# Reworking a minibinder against 5-hydroxyisourate hydrolase

The binder covered a patch of 5-hydroxyisourate hydrolase built from β-strands and their adjoining loops. Leucines, prolines, a cysteine and a tyrosine give this surface its nonpolar character, while threonines, histidines and arginines supply polar and charged groups.

Target sequence: MTELSTDLSLDPSPNLTESPATGKLTTHILDTGRGCPAANVQIELWALAPDGQRILLKTVCTNQDGRTDQPLLAGAELKRGSYELLFDMGPYFQQNFANLAQPLFLDLIPIRFGIVDSTVHYHVPLLASPWSYTTYRGS

Starting binder, 70 residues: MRRRIRRLLRRVKNRLLRRVLRRGDSALQRIIVFLVEEEGMSEEEVLKIARQIGRLPKSIQKEFDRIYGV

Predicted structure:
Amino acid sequence: MTELSTDLSLDPSPNLTESPATGKLTTHILDTGRGCPAANVQIELWALAPDGQRILLKTVCTNQDGRTDQPLLAGAELKRGSYELLFDMGPYFQQNFANLAQPLFLDLIPIRFGIVDSTVHYHVPLLASPWSYTTYRGS
Amino acid sequence: MRRRIRRLLRRVKNRLLRRVLRRGDSALQRIIVFLVEEEGMSEEEVLKIARQIGRLPKSIQKEFDRIYGV
């Protein structure tokens, strides 16, 4: 917004207009095979550096509502960049579905996505069964 | 859950979604309730998700595909 900044703040990307609210990253796992939230699923969140390095930011488990108790990223943690969520669905499927083939058709489910505007809410849920999965950007 | 489905039926306007809430399997019905009430999805978005996850009754799926050009 304002074109005035100190010379010390020069960078290749201009700052956006200041906003009072900071963004967050959230997720939710719904078991579409059983029609219920997927509880006690381990989720890893990774940042993907431009050079291909992956940096583990957090490991959490879903609660009884299939959500995480806190946002995966909030405030200053939420930065522009590329990310990957790893949903460890295999143990959940083996515990909650009978007679699944080995190896599992779906096991560890990765979702890679980008965050551009760190001031908004990114909701990246997983809808999954042992045979298919879907994600979308929610709100 | 049956109460939540009945309550949702009083609000839902999309005819295909109403048919799923009356006649779909219980797992799909629960997913629809979660998507509308907890995720705040529109009726059209929910129906598209239901089609994508493959749990729509066959007659409803055919009508969906005709309407949305699938």

The starting design met the target mainly through its third and fourth helices. On helix 3, R30, I31 and F34 lay along the target segment from L30 to P37, while E38 and E39 paired with target R67. Binder M41, in the following loop, rested on target Y136. On helix 4, I49, Q52 and I53 reached target L127, T134 and T32, respectively.

All structures here were computed rather than measured, so every effect on binding is a prediction. Each round made one replacement in the best design so far, called the parent.

## Round 1: Q52Y

Q52Y, on helix 4, ranked worse than the starting design, which remained the parent. The glutamine had lain against target T134 and hydrogen-bonded to it, whereas the tyrosine found no lasting partner. Either the lost contact or a poor fit for the large ring could have been responsible.

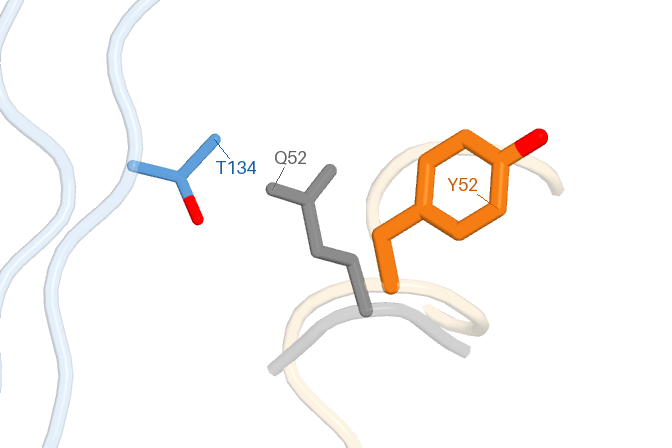
Q52Y near target T134, with the old side chain in gray, the new one in orange and the target in blue. Each close-up shows one of several predicted models, with close polar atoms joined by dashes; the text counts only contacts that most of the models share.

## Round 2: I49M

The calculation favored I49M, also on helix 4. Isoleucine had touched only target L127, while methionine kept that contact and extended to T134 and Y136. Its longer, unbranched chain probably followed this surface more closely. Binder A27 also settled against target R34, and I49M was carried forward.

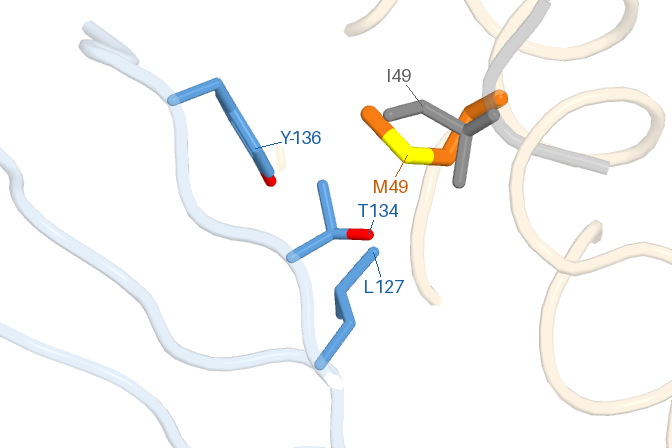
I49M with target L127, T134 and Y136.

## Round 3: F34L

F34L, on helix 3, scored far above the parent and was kept. Phenylalanine had covered target L30, C36 and P37. Leucine retained L30 and C36 but gave up P37, and binder E38 lost its salt bridge to target R67. These losses do not explain so large a gain, though the smaller aliphatic side chain may have let the helix sit more comfortably.

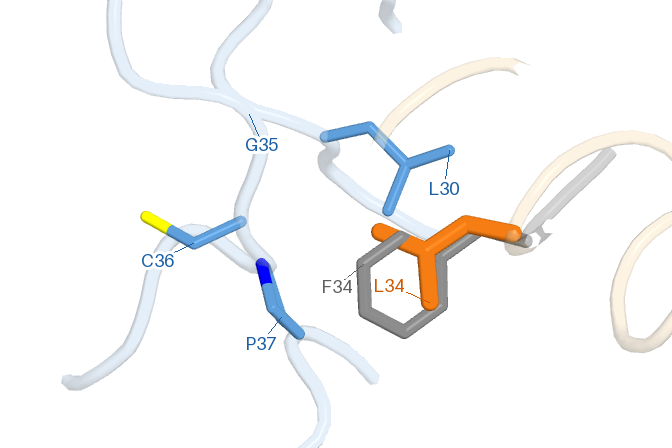
F34L with target L30, G35, C36 and P37.

## Round 4: K62R

K62R, on helix 5, left the ranking essentially unchanged and was not adopted. Neither lysine nor arginine engaged the target consistently, and the replacement preserved the positive charge.

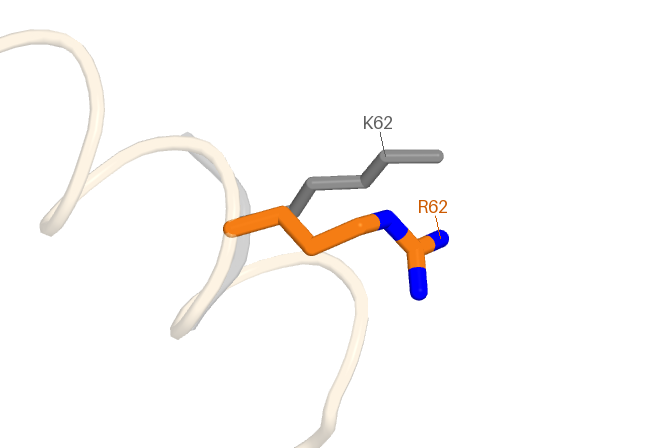
K62R, with no target residue close enough to be drawn.

## Round 5: L35A

L35A, on helix 3, underperformed the parent in silico and was dropped. Leucine had rested against target L127, whereas alanine only grazed target L30. Binder M49 also lost target T134 and Y136, and binder E39 lost a hydrogen bond to Y136, which suggests that the leucine had supported its neighbors as well.

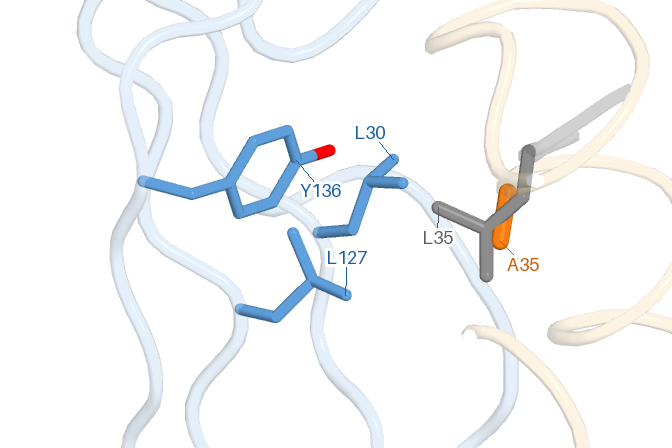
L35A with target L30, L127 and Y136.

## Round 6: L34H

L34H ranked far worse than the parent, so leucine stayed. Histidine held on to target L30 but not C36, and binder A27 came away from target R34. The salt bridge from binder E38 to target R67 returned without rescuing the design. A polar ring was probably costly to bury against these nonpolar side chains.

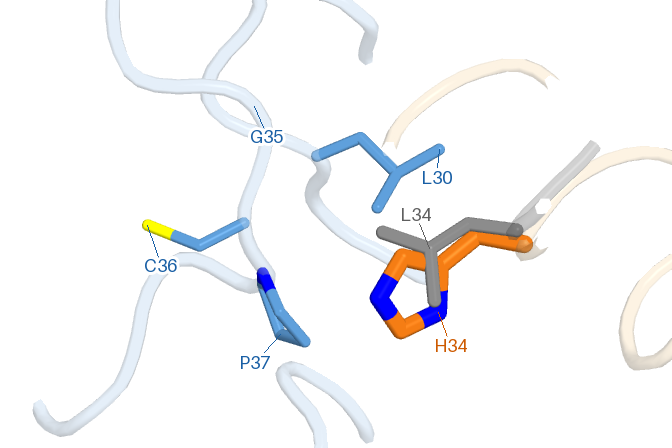
L34H with target L30, G35, C36 and P37.

## Round 7: M41Y

M41Y, in the loop between helices 3 and 4, was strongly disfavored by the calculation and was discarded. Methionine had lain on target Y136, but tyrosine contacted target G138 instead. Although binder E45 picked up contact with Y136, binder E39 lost its hydrogen bond to that residue, and M49 lost target T134. The rigid ring apparently could not occupy the space that had suited a flexible chain.

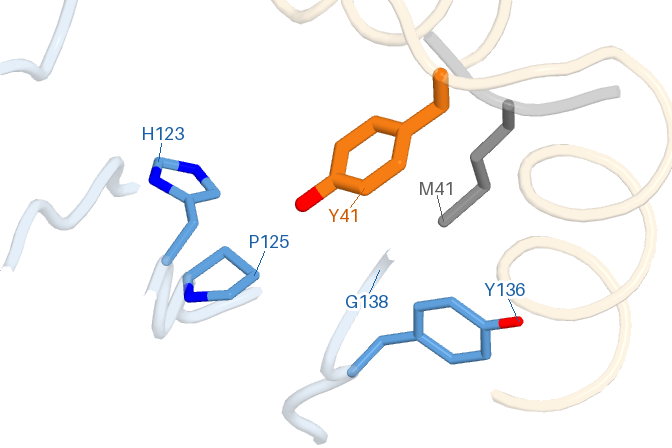
M41Y with target H123, P125, Y136 and G138.

## Round 8: Q52I

Q52I scored about level with the parent, and glutamine was retained. Isoleucine gave up the hydrogen bond to target T134 and made no persistent contact in its place. That bond therefore seemed dispensable, and the penalty in round 1 more likely arose from the tyrosine itself, although the two rounds had different parents.

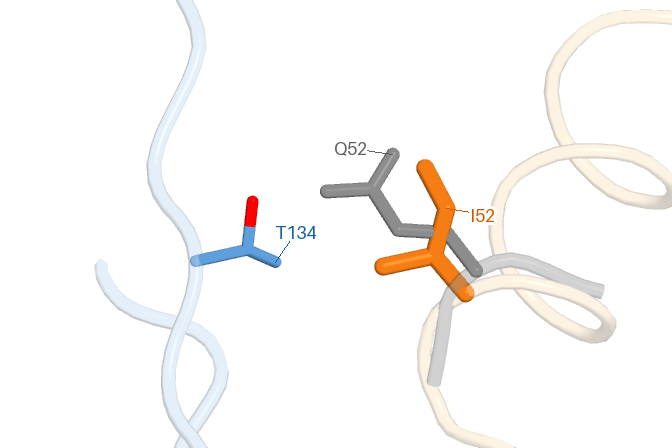
Q52I near target T134.

## Round 9: L35F

L35F was expected to reduce affinity sharply and was rejected. Phenylalanine kept target L127 and added target L30, while binder E38 gained contact with target H28 and a salt bridge to R67. The only loss was the seemingly dispensable bond from binder Q52 to target T134, so the contacts alone do not account for the result. With alanine also disfavored, position 35 appeared to need a side chain of about leucine's size.

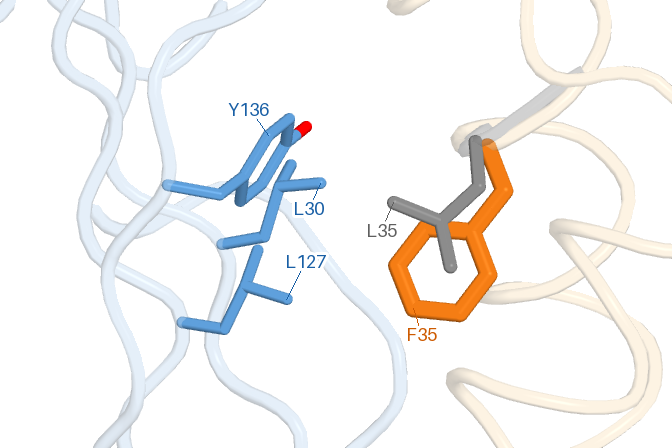
L35F with target L30, L127 and Y136.

## Round 10: I31L

I31L, on helix 3, outperformed the parent in silico and was carried forward alongside I49M and F34L. Isoleucine had touched target L30, T32 and G35, and leucine kept only T32. Meanwhile, binder R55, in the loop after helix 4, gained a hydrogen bond to the backbone of target T32. Moving the side-chain branch outward may have eased the local fit and allowed that bond to form.

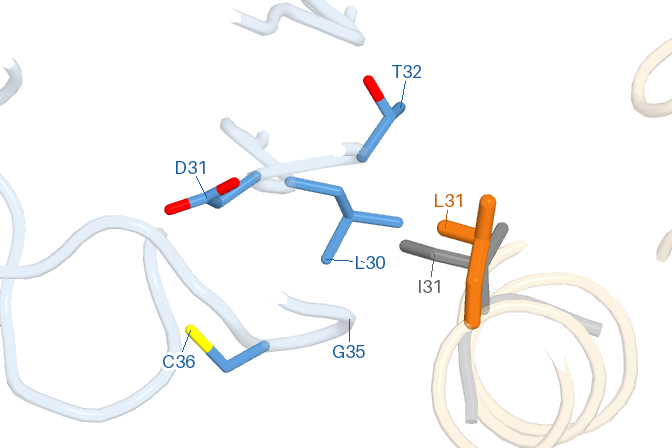
I31L with target L30, D31, T32, G35 and C36.

## Round 11: D65S

D65S, on helix 5, made no appreciable difference to the ranking and was not kept. Neither aspartate nor serine had a stable partner on the target, so the lost negative charge presumably mattered little to the interface.

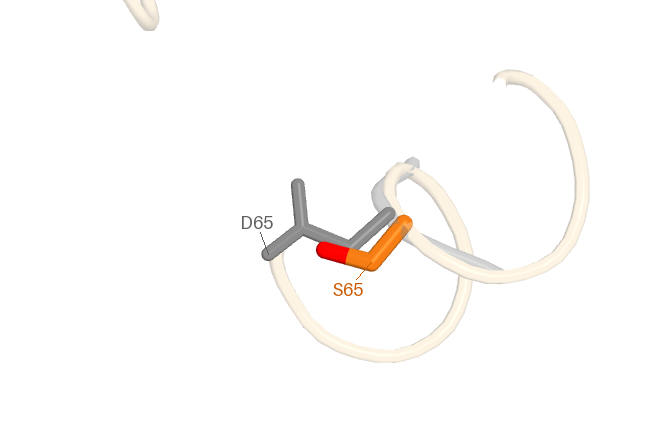
D65S, with no target residue near enough to show.

## Round 12: E38R

E38R, on helix 3, scored far below the parent, and glutamate stayed. A backbone hydrogen bond with target R67 survived, but the replacement put a positive side chain close to that arginine. Repulsion is the likely explanation, so charge seemed to matter here even though the parent's glutamate formed no salt bridge.

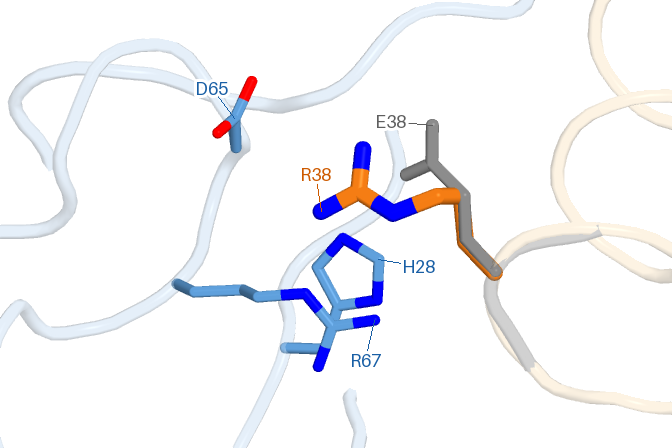
E38R with target H28, D65 and R67.

## Round 13: S26P

With S26P, the design ranked about the same as the parent, which was retained. Neither residue made sustained contact with the target. Proline often disrupts helices, but this position near the start of helix 3 may have made it tolerable.

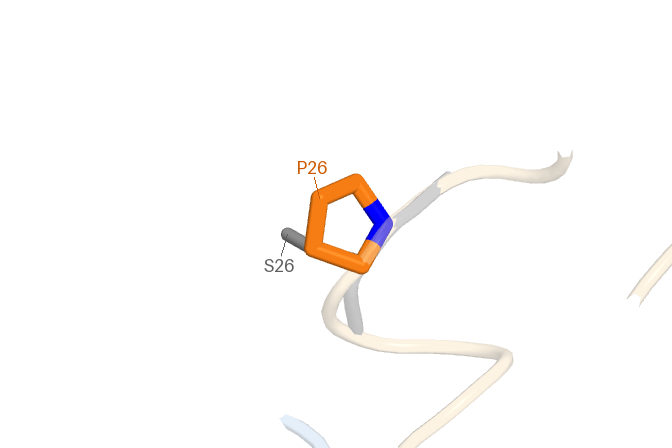
S26P, with no target residue in drawing range.

## Round 14: I53N

The calculation disfavored I53N, on helix 4, and it was set aside. Isoleucine had leaned on target T32, whereas asparagine hydrogen-bonded to target S132. Binder E38 regained its salt bridge to target R67, and binder Q52 lost its bond to target T134. The new polar interactions apparently did not make up for the lost nonpolar contact.

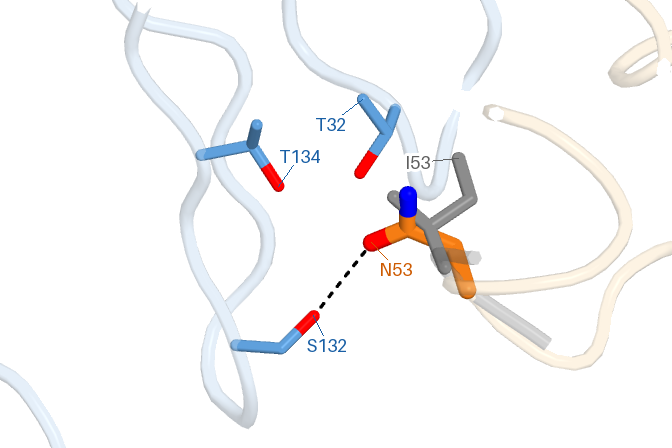
I53N with target T32, S132 and T134.

## Round 15: I53E

I53E ranked worse than the parent, so isoleucine remained. Glutamate only brushed target T32 and S132. Binder M49 lost target T134 and Y136, and binder Q52 lost its hydrogen bond, although binder E38 gained target H28 and the R67 salt bridge. Together with asparagine, this result suggested that a hydrophobic residue at position 53 helped seat helix 4.

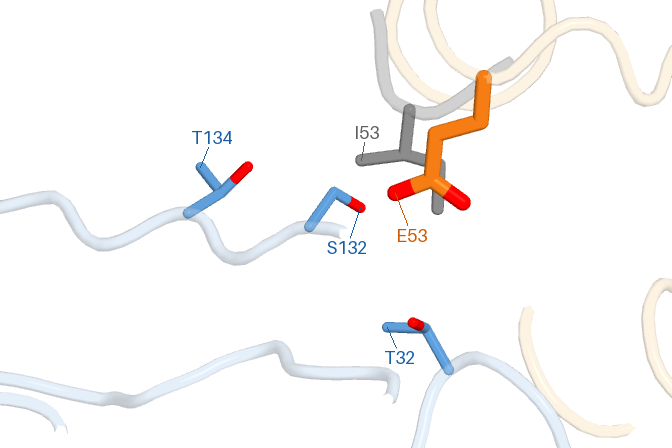
I53E with target T32, S132 and T134.

## Round 16: L31S

L31S underperformed the parent in silico by a wide margin and was rejected. Leucine had sat against target T32, while serine made only glancing contact with target D31, T32 and G35. Binder L35 gained target L30 and binder E39 formed a salt bridge with target R67, but neither compensated. The small polar side chain probably left this part of the interface underfilled.

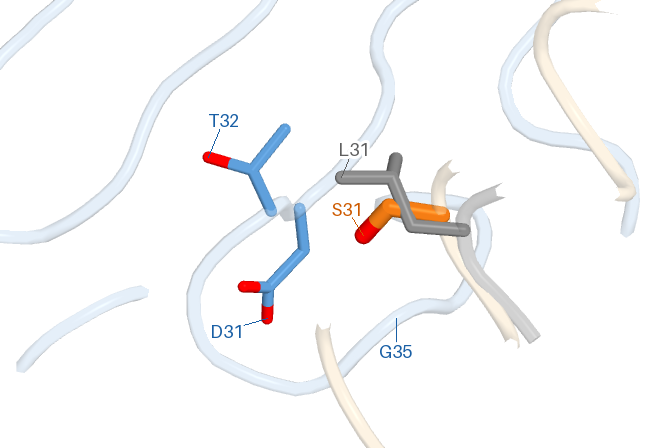
L31S with target D31, T32 and G35.

## The final design and what the target wants

The best design was the one from round 10, carrying I31L+F34L+I49M. It ranked far better than the start, and its interface was predicted with confidence.

Final sequence: MRRRIRRLLRRVKNRLLRRVLRRGDSALQRLIVLLVEEEGMSEEEVLKMARQIGRLPKSIQKEFDRIYGV

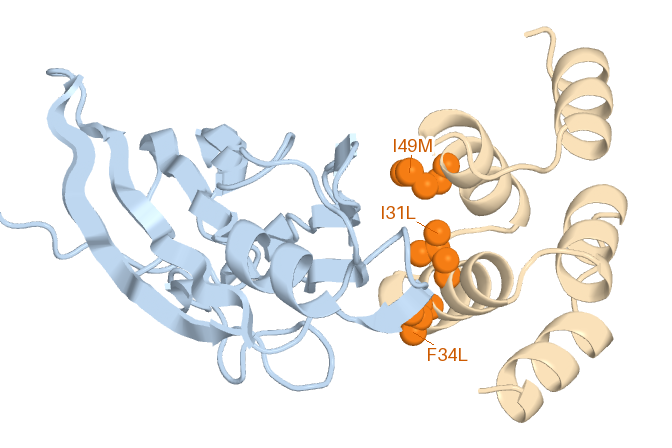
The final complex, with the target in pale blue, the binder in pale orange and the side chains of I31L+F34L+I49M as orange spheres.

The predictions favored a helix 3 face of leucines: binder L31 against target T32, binder L34 against target L30 and C36, and binder L35 against target L127. Fit appeared to matter more than the number of contacts. Rings at 34 or 35 were disfavored, as were small residues at 31 or 35.

Beside that face, the calculation preferred flexible methionines at binder positions 41 and 49, over target Y136 and the adjacent L127 and T134. Tyrosine was a poor substitute at 41, and position 53 did better with isoleucine than with a polar or acidic residue.

Around this core, binder R30 and R55 hydrogen-bonded to the target backbone, and binder E39 bonded to target H28, H123 and Y136, though none of these three binder positions was varied. The replacements at binder positions 26, 62 and 65 were neutral, and position 52 tolerated isoleucine but not tyrosine. Overall, the predictions favored keeping positive charge at binder position 38 away from target R67, and preserving a well-fitted nonpolar core rather than trading it for an extra salt bridge or hydrogen bond.